# Side-chain requirements of a nanobody designed against FliL

The surface covered by this nanobody lay on the flagellar protein FliL from Gammaproteobacteria and had two adjoining parts. One was a helical face of mixed aliphatic and polar residues, and the other was a short strand with the loop leading into it.

Target sequence: MNLIQPHRLLSLMLRRIASYSALFFLLLSTAAFAGDDDDEEGAVANSVYVQVQPAFVTNYGGGDRLRYMKVEVTLRVLGSQGEKQVSHHMPAIKDTLLGLFALQTSASIGSSEGKEALRQQALTSVNQILEQEDKSSHLQDLLFTSFVAHR

Starting nanobody: QVQLQESGGGLVQPGGSLRLSCAASGDFNRLIFMGWYRQAPGHQRELVAVKFGFGLTKYTESVKGRFTISRDNARKMVYLQMNSLKPEDTAVYYCNAVSSRPGKKELGPKSYWGQGTQVTVSS

Predicted complex (target, then binder):
């Protein structure tokens, strides 16, 4: 007399496995839906690029050296409001950037890491000015669209 | 056009304090930053501290926590408060100011320098 059938145990195990698979697919669907990228793509689509003109040409390494760098800067801003904001504050932005470049040394700009650190400092400093003046900043990024150092 | 004159240097014992002053004349309010450099015998001139018009301040690592730069726009002054002075702080200290020099093809800095003031830290 067989009171326990192997087929019933296997069926119950398969049902539990199917339940875990359904929960796993639901979790995957939630994760894929959360990665929809709407905010980053929307921000890029609304971007305006403002070139800072003319280019910056500075001594680096303390002013006694015959070393020069030439930097072209482009600002990525949020929409027409951002464009108006950076255009209004452009004299202060230029002064800030020129001062930061004038402080550089051969060591500070001699590597890609040093140039990236300078770019991040420039972005932070310009954001600080815009926030101080307008309580908010529409500056999204600061780009070195040209960076040439002569030795 | 800017002219700079330092004062406040002197002889002091280790652990002592000095306050350097720099009087500016000319287009003070158009300065991007003012700062202090120093030069010890046999060394190149090095940055000590700088203060931007919008408030950003930078120090060389060896003086952080001991030196404080400040700026008084009404008096056209910049100050360097130097505390906990060490023999290695012995140098000529130069006031420095930077303005922009716009041009058709390029934006460049214009630097102004004082004549220097001696600081000597010795027992």
């Amino acid at each position: 007399m067989n009171l326990i059938q192997p087929h019933r145990l296997l069926s119950l195990m398969l049902r539990r496995i199917a339940s875990y698979s359904a929960l796993f697919f639901l979790l995957l669907s939630t994760a894929a839906f959360a990665g929809d990228d709407d905010d980053e793509e929307g921000a890029v689509a609304n971007s305006v690029y403002v070139q800072v003109q003319p280019a910056f040409v500075t001594n680096y390494g303390g002013g006694d050296r015959l070393r020069y760098m030439k930097v072209e800067v482009t600002l990525r801003v949020l929409g027409s409001q951002g464009e108006k904001q950076v255009s209004h504050h452009m004299p202060a932005i230029k002064d800030t950037l020129l001062g930061l470049f004038a402080l550089q040394t051969s060591a500070s700009i001699g590597s890609s890491e040093g140039k990236e650190a300078l770019r991040q400092q420039a972005l932070t400093s310009v954001n600080q000015i815009l926030e101080q003046e307008d309580k908010s900043s529409h500056l999204q990024d600061l780009l070195f669209t040209s960076f040439v150092a002569h030795r | 056009q800017v002219q700079l004159q330092e004062s406040g240097g002197g002889l002091v014992q280790p652990g002592g304090s000095l306050r350097l002053s720099c009087a500016a004349s000319g287009d003070f309010n158009r300065l991007i930053f003012m700062g202090w450099y120093r030069q010890a015998p046999g060394h190149q001139r090095e940055l000590v501290a700088v203060k931007f018009g919008f408030g950003l301040t930078k120090y060389t690592e060896s003086v952080k926590g001991r030196f404080t730069i400040s700026r008084d726009n009404a008096r056209k002054m910049v100050y360097l408060q130097m505390n906990s002075l060490k023999p290695e702080d012995t140098a000529v200290y130069y006031c420095n100011a930077v303005s922009s020099r716009p041009g058709k093809k390029e934006l460049g800095p214009k630097s102004y320098w004082g004549q220097g003031t001696q600081v000597t830290v010795s027992s």

Residues were numbered sequentially along each chain, without an antibody numbering scheme. In the starting model, the binder's first two complementarity-determining loops, CDR1 and CDR2, covered the target helix from Asp95 to Leu103, while CDR3 ran alongside target Pro54 to Thr58. Each round made one substitution in the parent sequence, meaning the best design up to that point. All structures and effects on binding came from computation, not experiment.

## 1. Leucine 107 to isoleucine

Changing leucine 107 to isoleucine in CDR3 left the ranking about the same, and the parent sequence was kept. Leucine had rested against target Pro54, Phe56 and Lys94, with main-chain hydrogen bonds to Ala55 and Val57. Isoleucine preserved all but the Lys94 contact, while binder Lys58 newly reached target Leu103. The backbone pairing apparently accommodated either isomer.

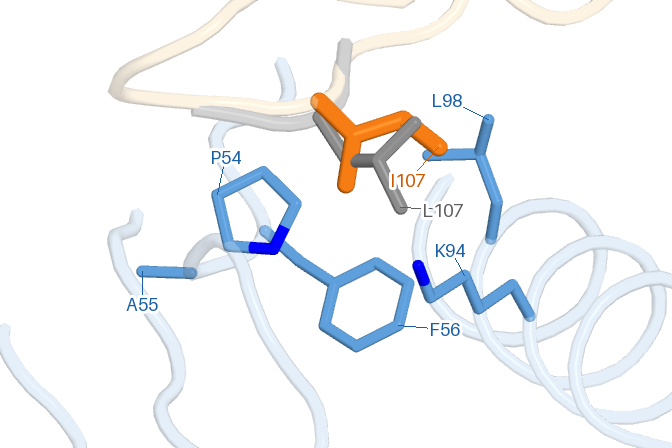
Leucine 107 to isoleucine, with the old side chain in gray, the new one in orange, and target Pro54, Ala55, Phe56, Lys94 and Leu98 in blue. Here and below, any dashes link polar atoms that lie close in one sampled model; the text follows the consensus of the predictions, so the two can differ.

## 2. Phenylalanine 52 to serine

The CDR2 substitution of phenylalanine 52 to serine ranked far worse. The aromatic ring had covered Gly99, Leu100 and Leu103 on the target helix, and without it the binder could not be placed reliably. Glycine leaves a shallow hollow in a helical surface, which a small polar serine was probably unable to fill.

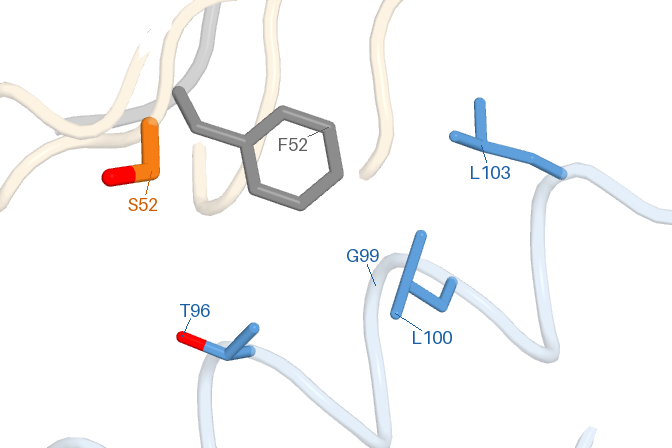
Phenylalanine 52 to serine, beside target Thr96, Gly99, Leu100 and Leu103.

## 3. Phenylalanine 33 to glutamate

In CDR1, converting phenylalanine 33 to glutamate made the design rank far worse. Phenylalanine had lain over target Gly99 and Leu103, whereas the variant yielded no dependable model of the complex. A likely reason was the cost of burying a carboxylate against a nonpolar patch that offered no compensating charge.

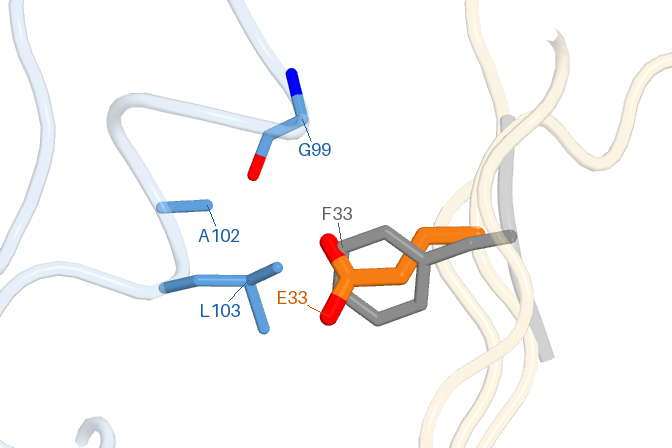
Phenylalanine 33 to glutamate, laid onto the parent's pose, with target Gly99, Ala102 and Leu103.

## 4. Glutamate 106 to valine

The design ranked better on changing glutamate 106 to valine in CDR3, and this variant became the parent sequence. Both residues leaned on target Val57, so the gain involved no new partner. Valine plausibly gave that side chain a more compatible nonpolar neighbour, and its preference for extended conformations may have supported the adjacent backbone pairing.

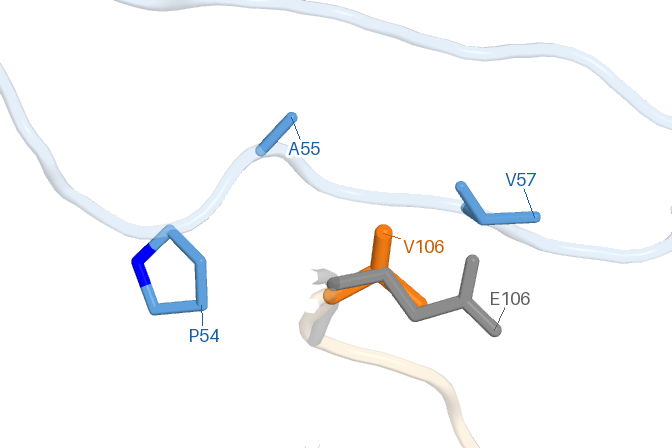
Glutamate 106 to valine, alongside target Pro54, Ala55 and Val57.

## 5. Lysine 105 to leucine

Lysine 105 to leucine, also in CDR3, ranked far worse. Lysine had only grazed target Pro54, and leucine found no consistent partner. Elsewhere, binder Phe54, Val106 and Leu107 lost contact with target Ile129, Val57 and Pro54, respectively. Binder Arg30 gained a salt bridge to target Asp95, and binder Leu47 and Phe52 reached target Leu103 and Thr96. These scattered changes suggested an unfavorable shift of the whole interface, although its cause was unclear.

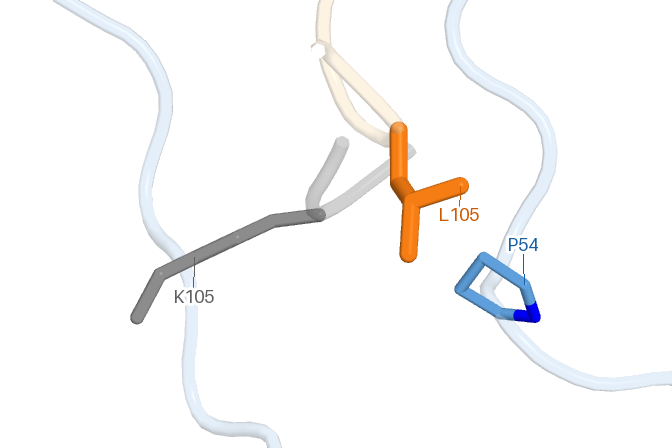
Lysine 105 to leucine, shown with target Pro54.

## 6. Valine 50 to asparagine

A far worse ranking followed the CDR2 substitution of valine 50 to asparagine. Valine had made only light contact with target Leu103, yet the variant's placement on FliL was uncertain. So slight a contact hardly explained the result. A polar amide may have disturbed the binder's own hydrophobic cluster around that leucine.

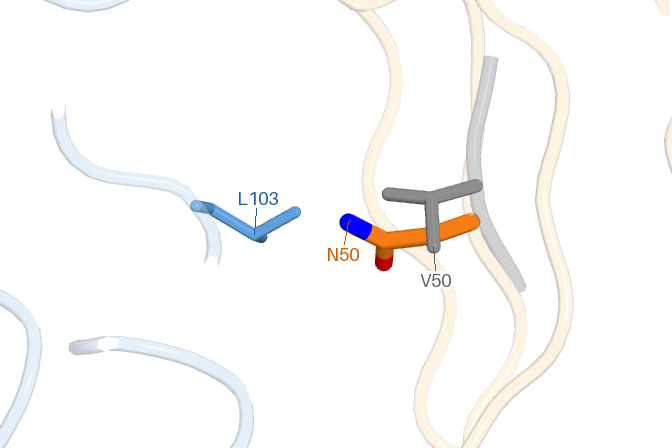
Valine 50 to asparagine, near target Leu103.

## 7. Leucine 56 to phenylalanine

Enlarging leucine 56 to phenylalanine in CDR2 made little difference to the ranking and was not carried forward. Leucine had skimmed target Leu100 and Ser125, while the ring settled more fully against Leu100 and Gln121. There was evidently room for a larger hydrophobic group, but closer contact brought no clear predicted benefit.

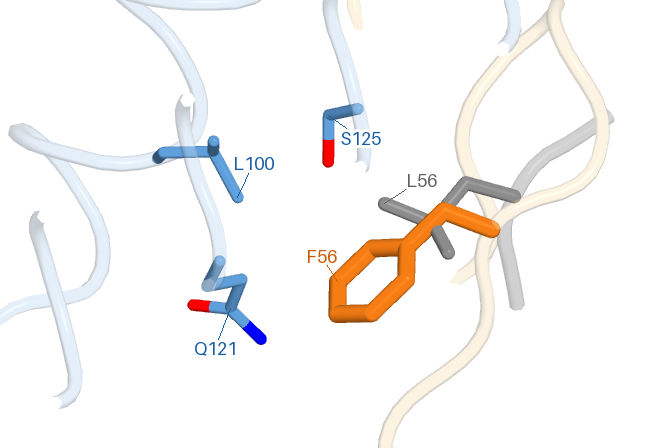
Leucine 56 to phenylalanine, with target Leu100, Gln121 and Ser125.

## 8. Phenylalanine 33 to asparagine

The variant carrying phenylalanine 33 to asparagine in CDR1 ranked worse than the parent sequence. Asparagine stayed against target Gly99 and formed a hydrogen bond to its backbone, but gave up the ring's contact with Leu103. The neutral amide was less damaging than glutamate had been, though its hydrogen bond seemingly did not repay the loss of nonpolar coverage.

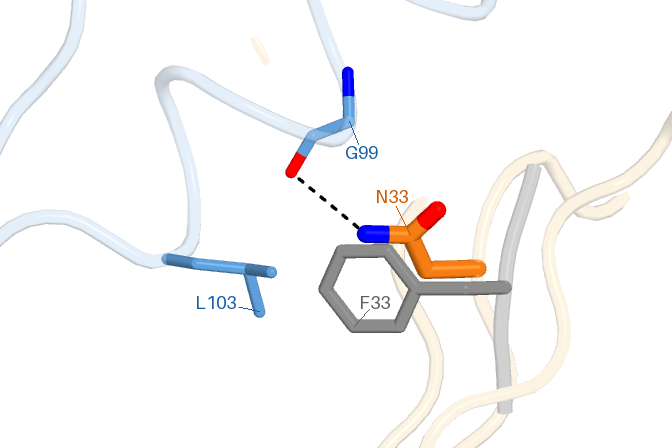
Phenylalanine 33 to asparagine, beside target Gly99 and Leu103.

## 9. Serine 100 to valine

Substituting serine 100 to valine in CDR3 produced a worse ranking. Serine had brushed target Asp95 and Leu98, whereas valine pressed more firmly on Leu98 alone. The contacts gave no clear reason for the decline. Possibly a small hydroxyl suited the neighbourhood of the aspartate better than a branched hydrocarbon did.

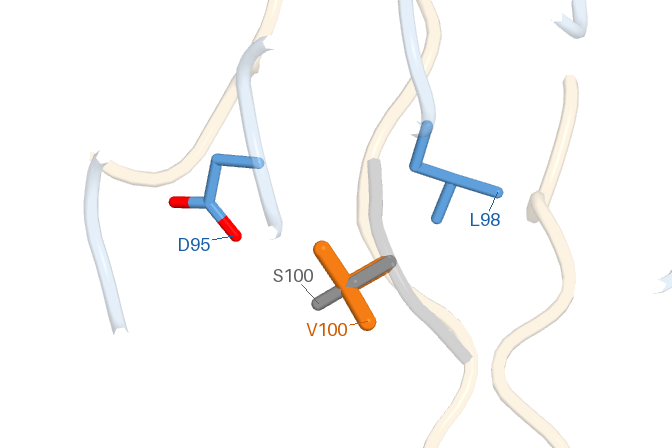
Serine 100 to valine, near target Asp95 and Leu98.

## 10. Leucine 56 to threonine

When CDR2 was changed from leucine 56 to threonine, the design ranked far worse. Leucine's contacts with target Leu100 and Ser125 had been marginal, but with threonine no convincing bound arrangement emerged. Since phenylalanine had been tolerated, the position appeared to need a sizeable hydrophobic side chain, perhaps partly to support the loop itself.

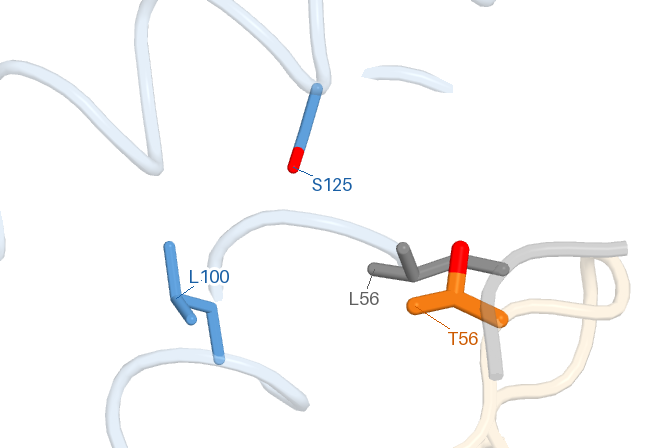
Leucine 56 to threonine, shown with target Leu100 and Ser125.

## 11. Glycine 108 to serine

Glycine 108 to serine in CDR3 ranked better and joined Val106 in the parent sequence. Both residues made only glancing contact with target Val57 and Leu98, so packing did not account for the improvement. Serine may have modestly reduced the loop's flexibility while still allowing the conformation needed beside the target strand.

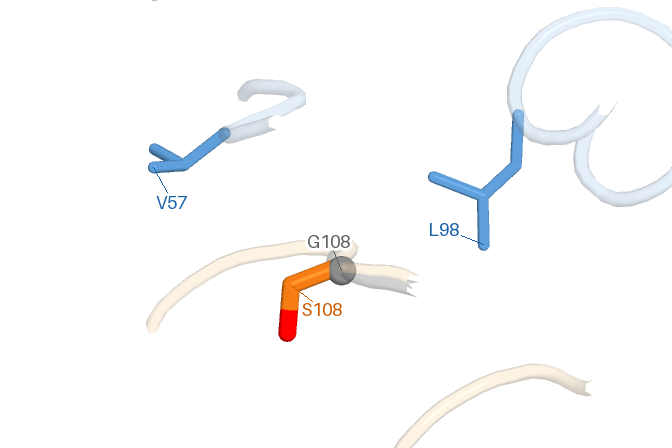
Glycine 108 to serine, alongside target Val57 and Leu98.

## 12. Proline 109 to methionine

The ranking was worse after the CDR3 substitution of proline 109 to methionine. Methionine met the same target residues as proline, namely Thr58, Leu98 and Ala102, spanning strand and helix. With the partners unchanged, the difference may have come from proline's compact ring, which supplies nonpolar surface while fixing the local backbone.

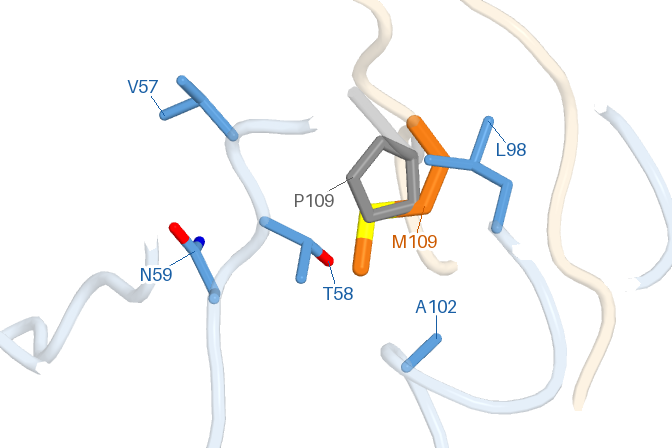
Proline 109 to methionine, with target Val57, Thr58, Asn59, Leu98 and Ala102.

## 13. Phenylalanine 54 to tyrosine

In CDR2, phenylalanine 54 to tyrosine ranked about level with the parent sequence, which was retained. Tyrosine kept the ring's contacts with target Ala92 and Ile129, and added a contact with Asp95 and a backbone hydrogen bond with Gln132. The site thus accepted a more polar ring, although the cost of removing water from it may have offset the new interactions.

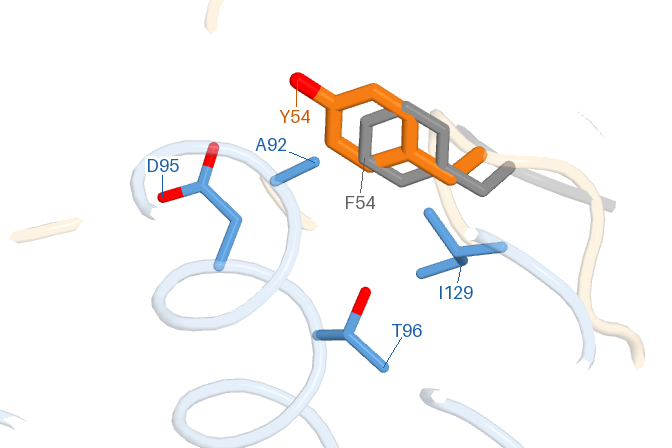
Phenylalanine 54 to tyrosine, among target Ala92, Asp95, Thr96 and Ile129.

## 14. Phenylalanine 33 to methionine

The ranking hardly moved with phenylalanine 33 to methionine in CDR1, so phenylalanine stayed. Methionine covered target Gly99 and Leu103 as the ring had. Binder Leu47, Phe52 and Leu56 gained contacts with target Leu103, Thr96 and Ser125, respectively, while binder Val50 and Phe54 parted from target Leu103 and Ile129. Set beside glutamate and asparagine, methionine suggested that hydrophobic bulk mattered more here than aromaticity.

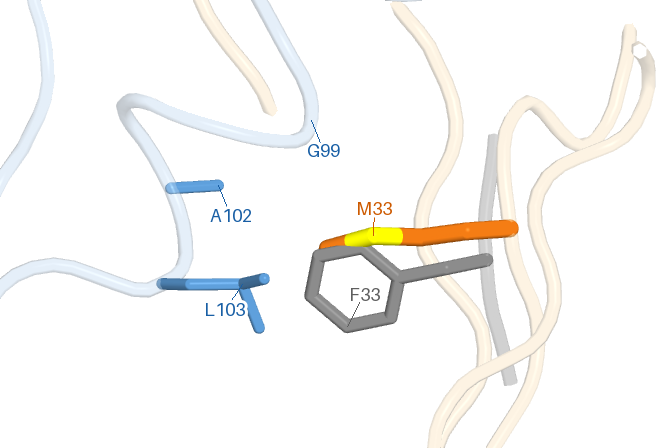
Phenylalanine 33 to methionine, beside target Gly99, Ala102 and Leu103.

## 15. Serine 108 to proline

Changing serine 108 to proline in CDR3 gave a design that ranked far worse. Where serine had lightly touched target Val57 and Leu98, proline sat closely against Val57, Thr58 and Asn59. However, binder Leu107 lost its contact with target Pro54 and its main-chain hydrogen bond to Ala55. Farther away, binder Phe54 left target Ile129, binder Phe52 reached target Thr96, and binder Leu56 met target Ser125 and Gln128. Proline's rigid geometry probably distorted the backbone pairing in a way that glycine and serine did not.

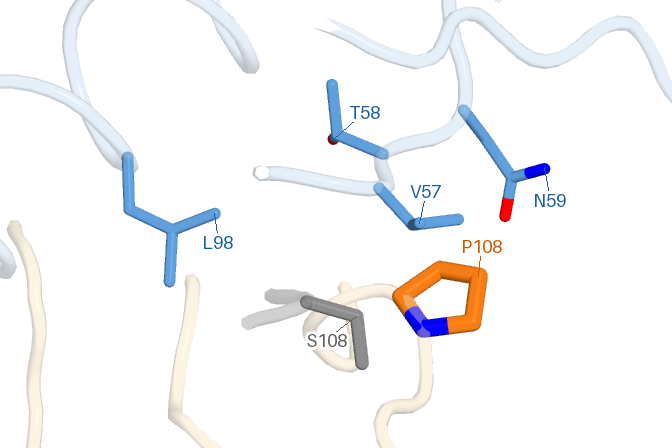
Serine 108 to proline, with target Val57, Thr58, Asn59 and Leu98.

## 16. Isoleucine 32 to asparagine

Isoleucine 32 to asparagine, in CDR1, ranked far worse than the parent sequence. Isoleucine had nestled against target Asp95 and Leu98, and the variant could not be positioned with any certainty. As the two side chains are similar in size, the loss of hydrophobic character was the likeliest cause.

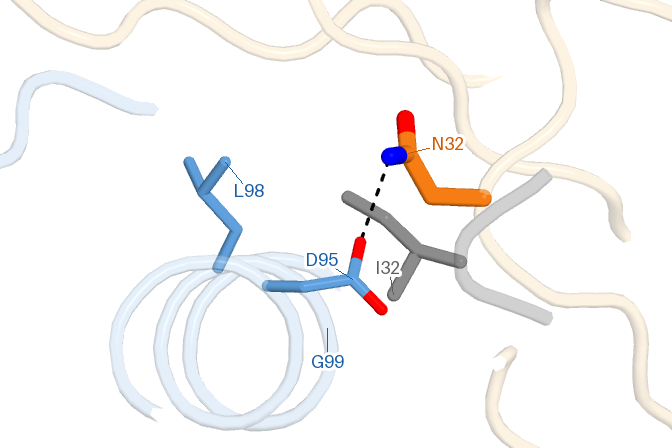
Isoleucine 32 to asparagine, near target Asp95, Leu98 and Gly99.

## 17. Leucine 107 to valine

Shortening leucine 107 to valine in CDR3 left the ranking essentially unchanged and was not adopted. Like isoleucine, valine lost target Lys94 but kept Pro54, Phe56 and the main-chain bonds to Ala55 and Val57. Binder Ser108 gained a hydrogen bond to the backbone of target Val57, and binder Phe52 reached target Thr96, while binder Val50 and Phe54 lost target Leu103 and Ile129. Backbone pairing again seemed to matter more than the exact aliphatic shape.

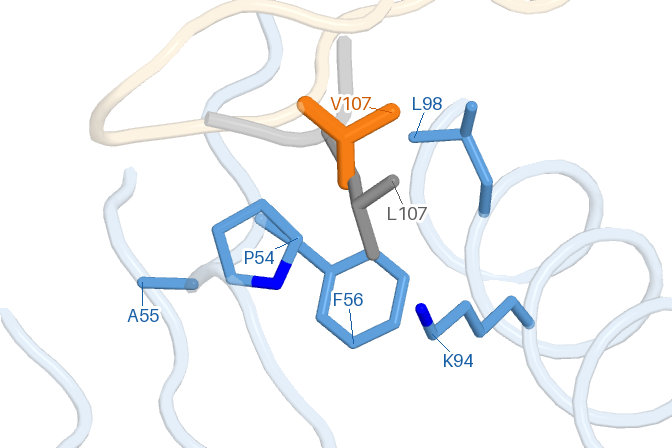
Leucine 107 to valine, with target Pro54, Ala55, Phe56, Lys94 and Leu98.

## The final design and the preferences of FliL

The best design combined glutamate 106 to valine with glycine 108 to serine. It ranked better than the starting nanobody, and its interface was predicted with confidence.

Final nanobody: QVQLQESGGGLVQPGGSLRLSCAASGDFNRLIFMGWYRQAPGHQRELVAVKFGFGLTKYTESVKGRFTISRDNARKMVYLQMNSLKPEDTAVYYCNAVSSRPGKKVLSPKSYWGQGTQVTVSS

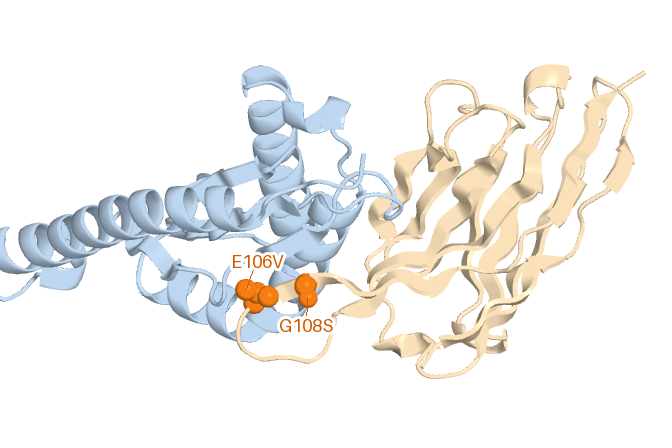
The whole final complex, with the target in pale blue, the binder in pale orange, and the side chains that differ from the start as orange spheres.

On the helical face, the predictions favored hydrophobic coverage, with binder Ile32 against target Asp95 and Leu98, and binder Phe33, Val50 and Phe52 gathered over the patch formed by target Gly99 and Leu103. Every polar or charged replacement tried at these positions ranked worse, usually by a large margin. Binder position 33 accepted phenylalanine or methionine, position 54 phenylalanine or tyrosine, and position 56 leucine or phenylalanine but not threonine.

Along the strand, they favored a CDR3 backbone paired with target Ala55 and Val57. The preferred binder residues were valine at 106, an aliphatic side chain at 107, serine at 108 and proline at 109. The changes to avoid were proline at 108, leucine in place of Lys105 and valine in place of Ser100. Overall, the predictions favored nonpolar side chains where the binder already lay firmly on FliL, and polar ones at the lightly engaged positions of CDR3.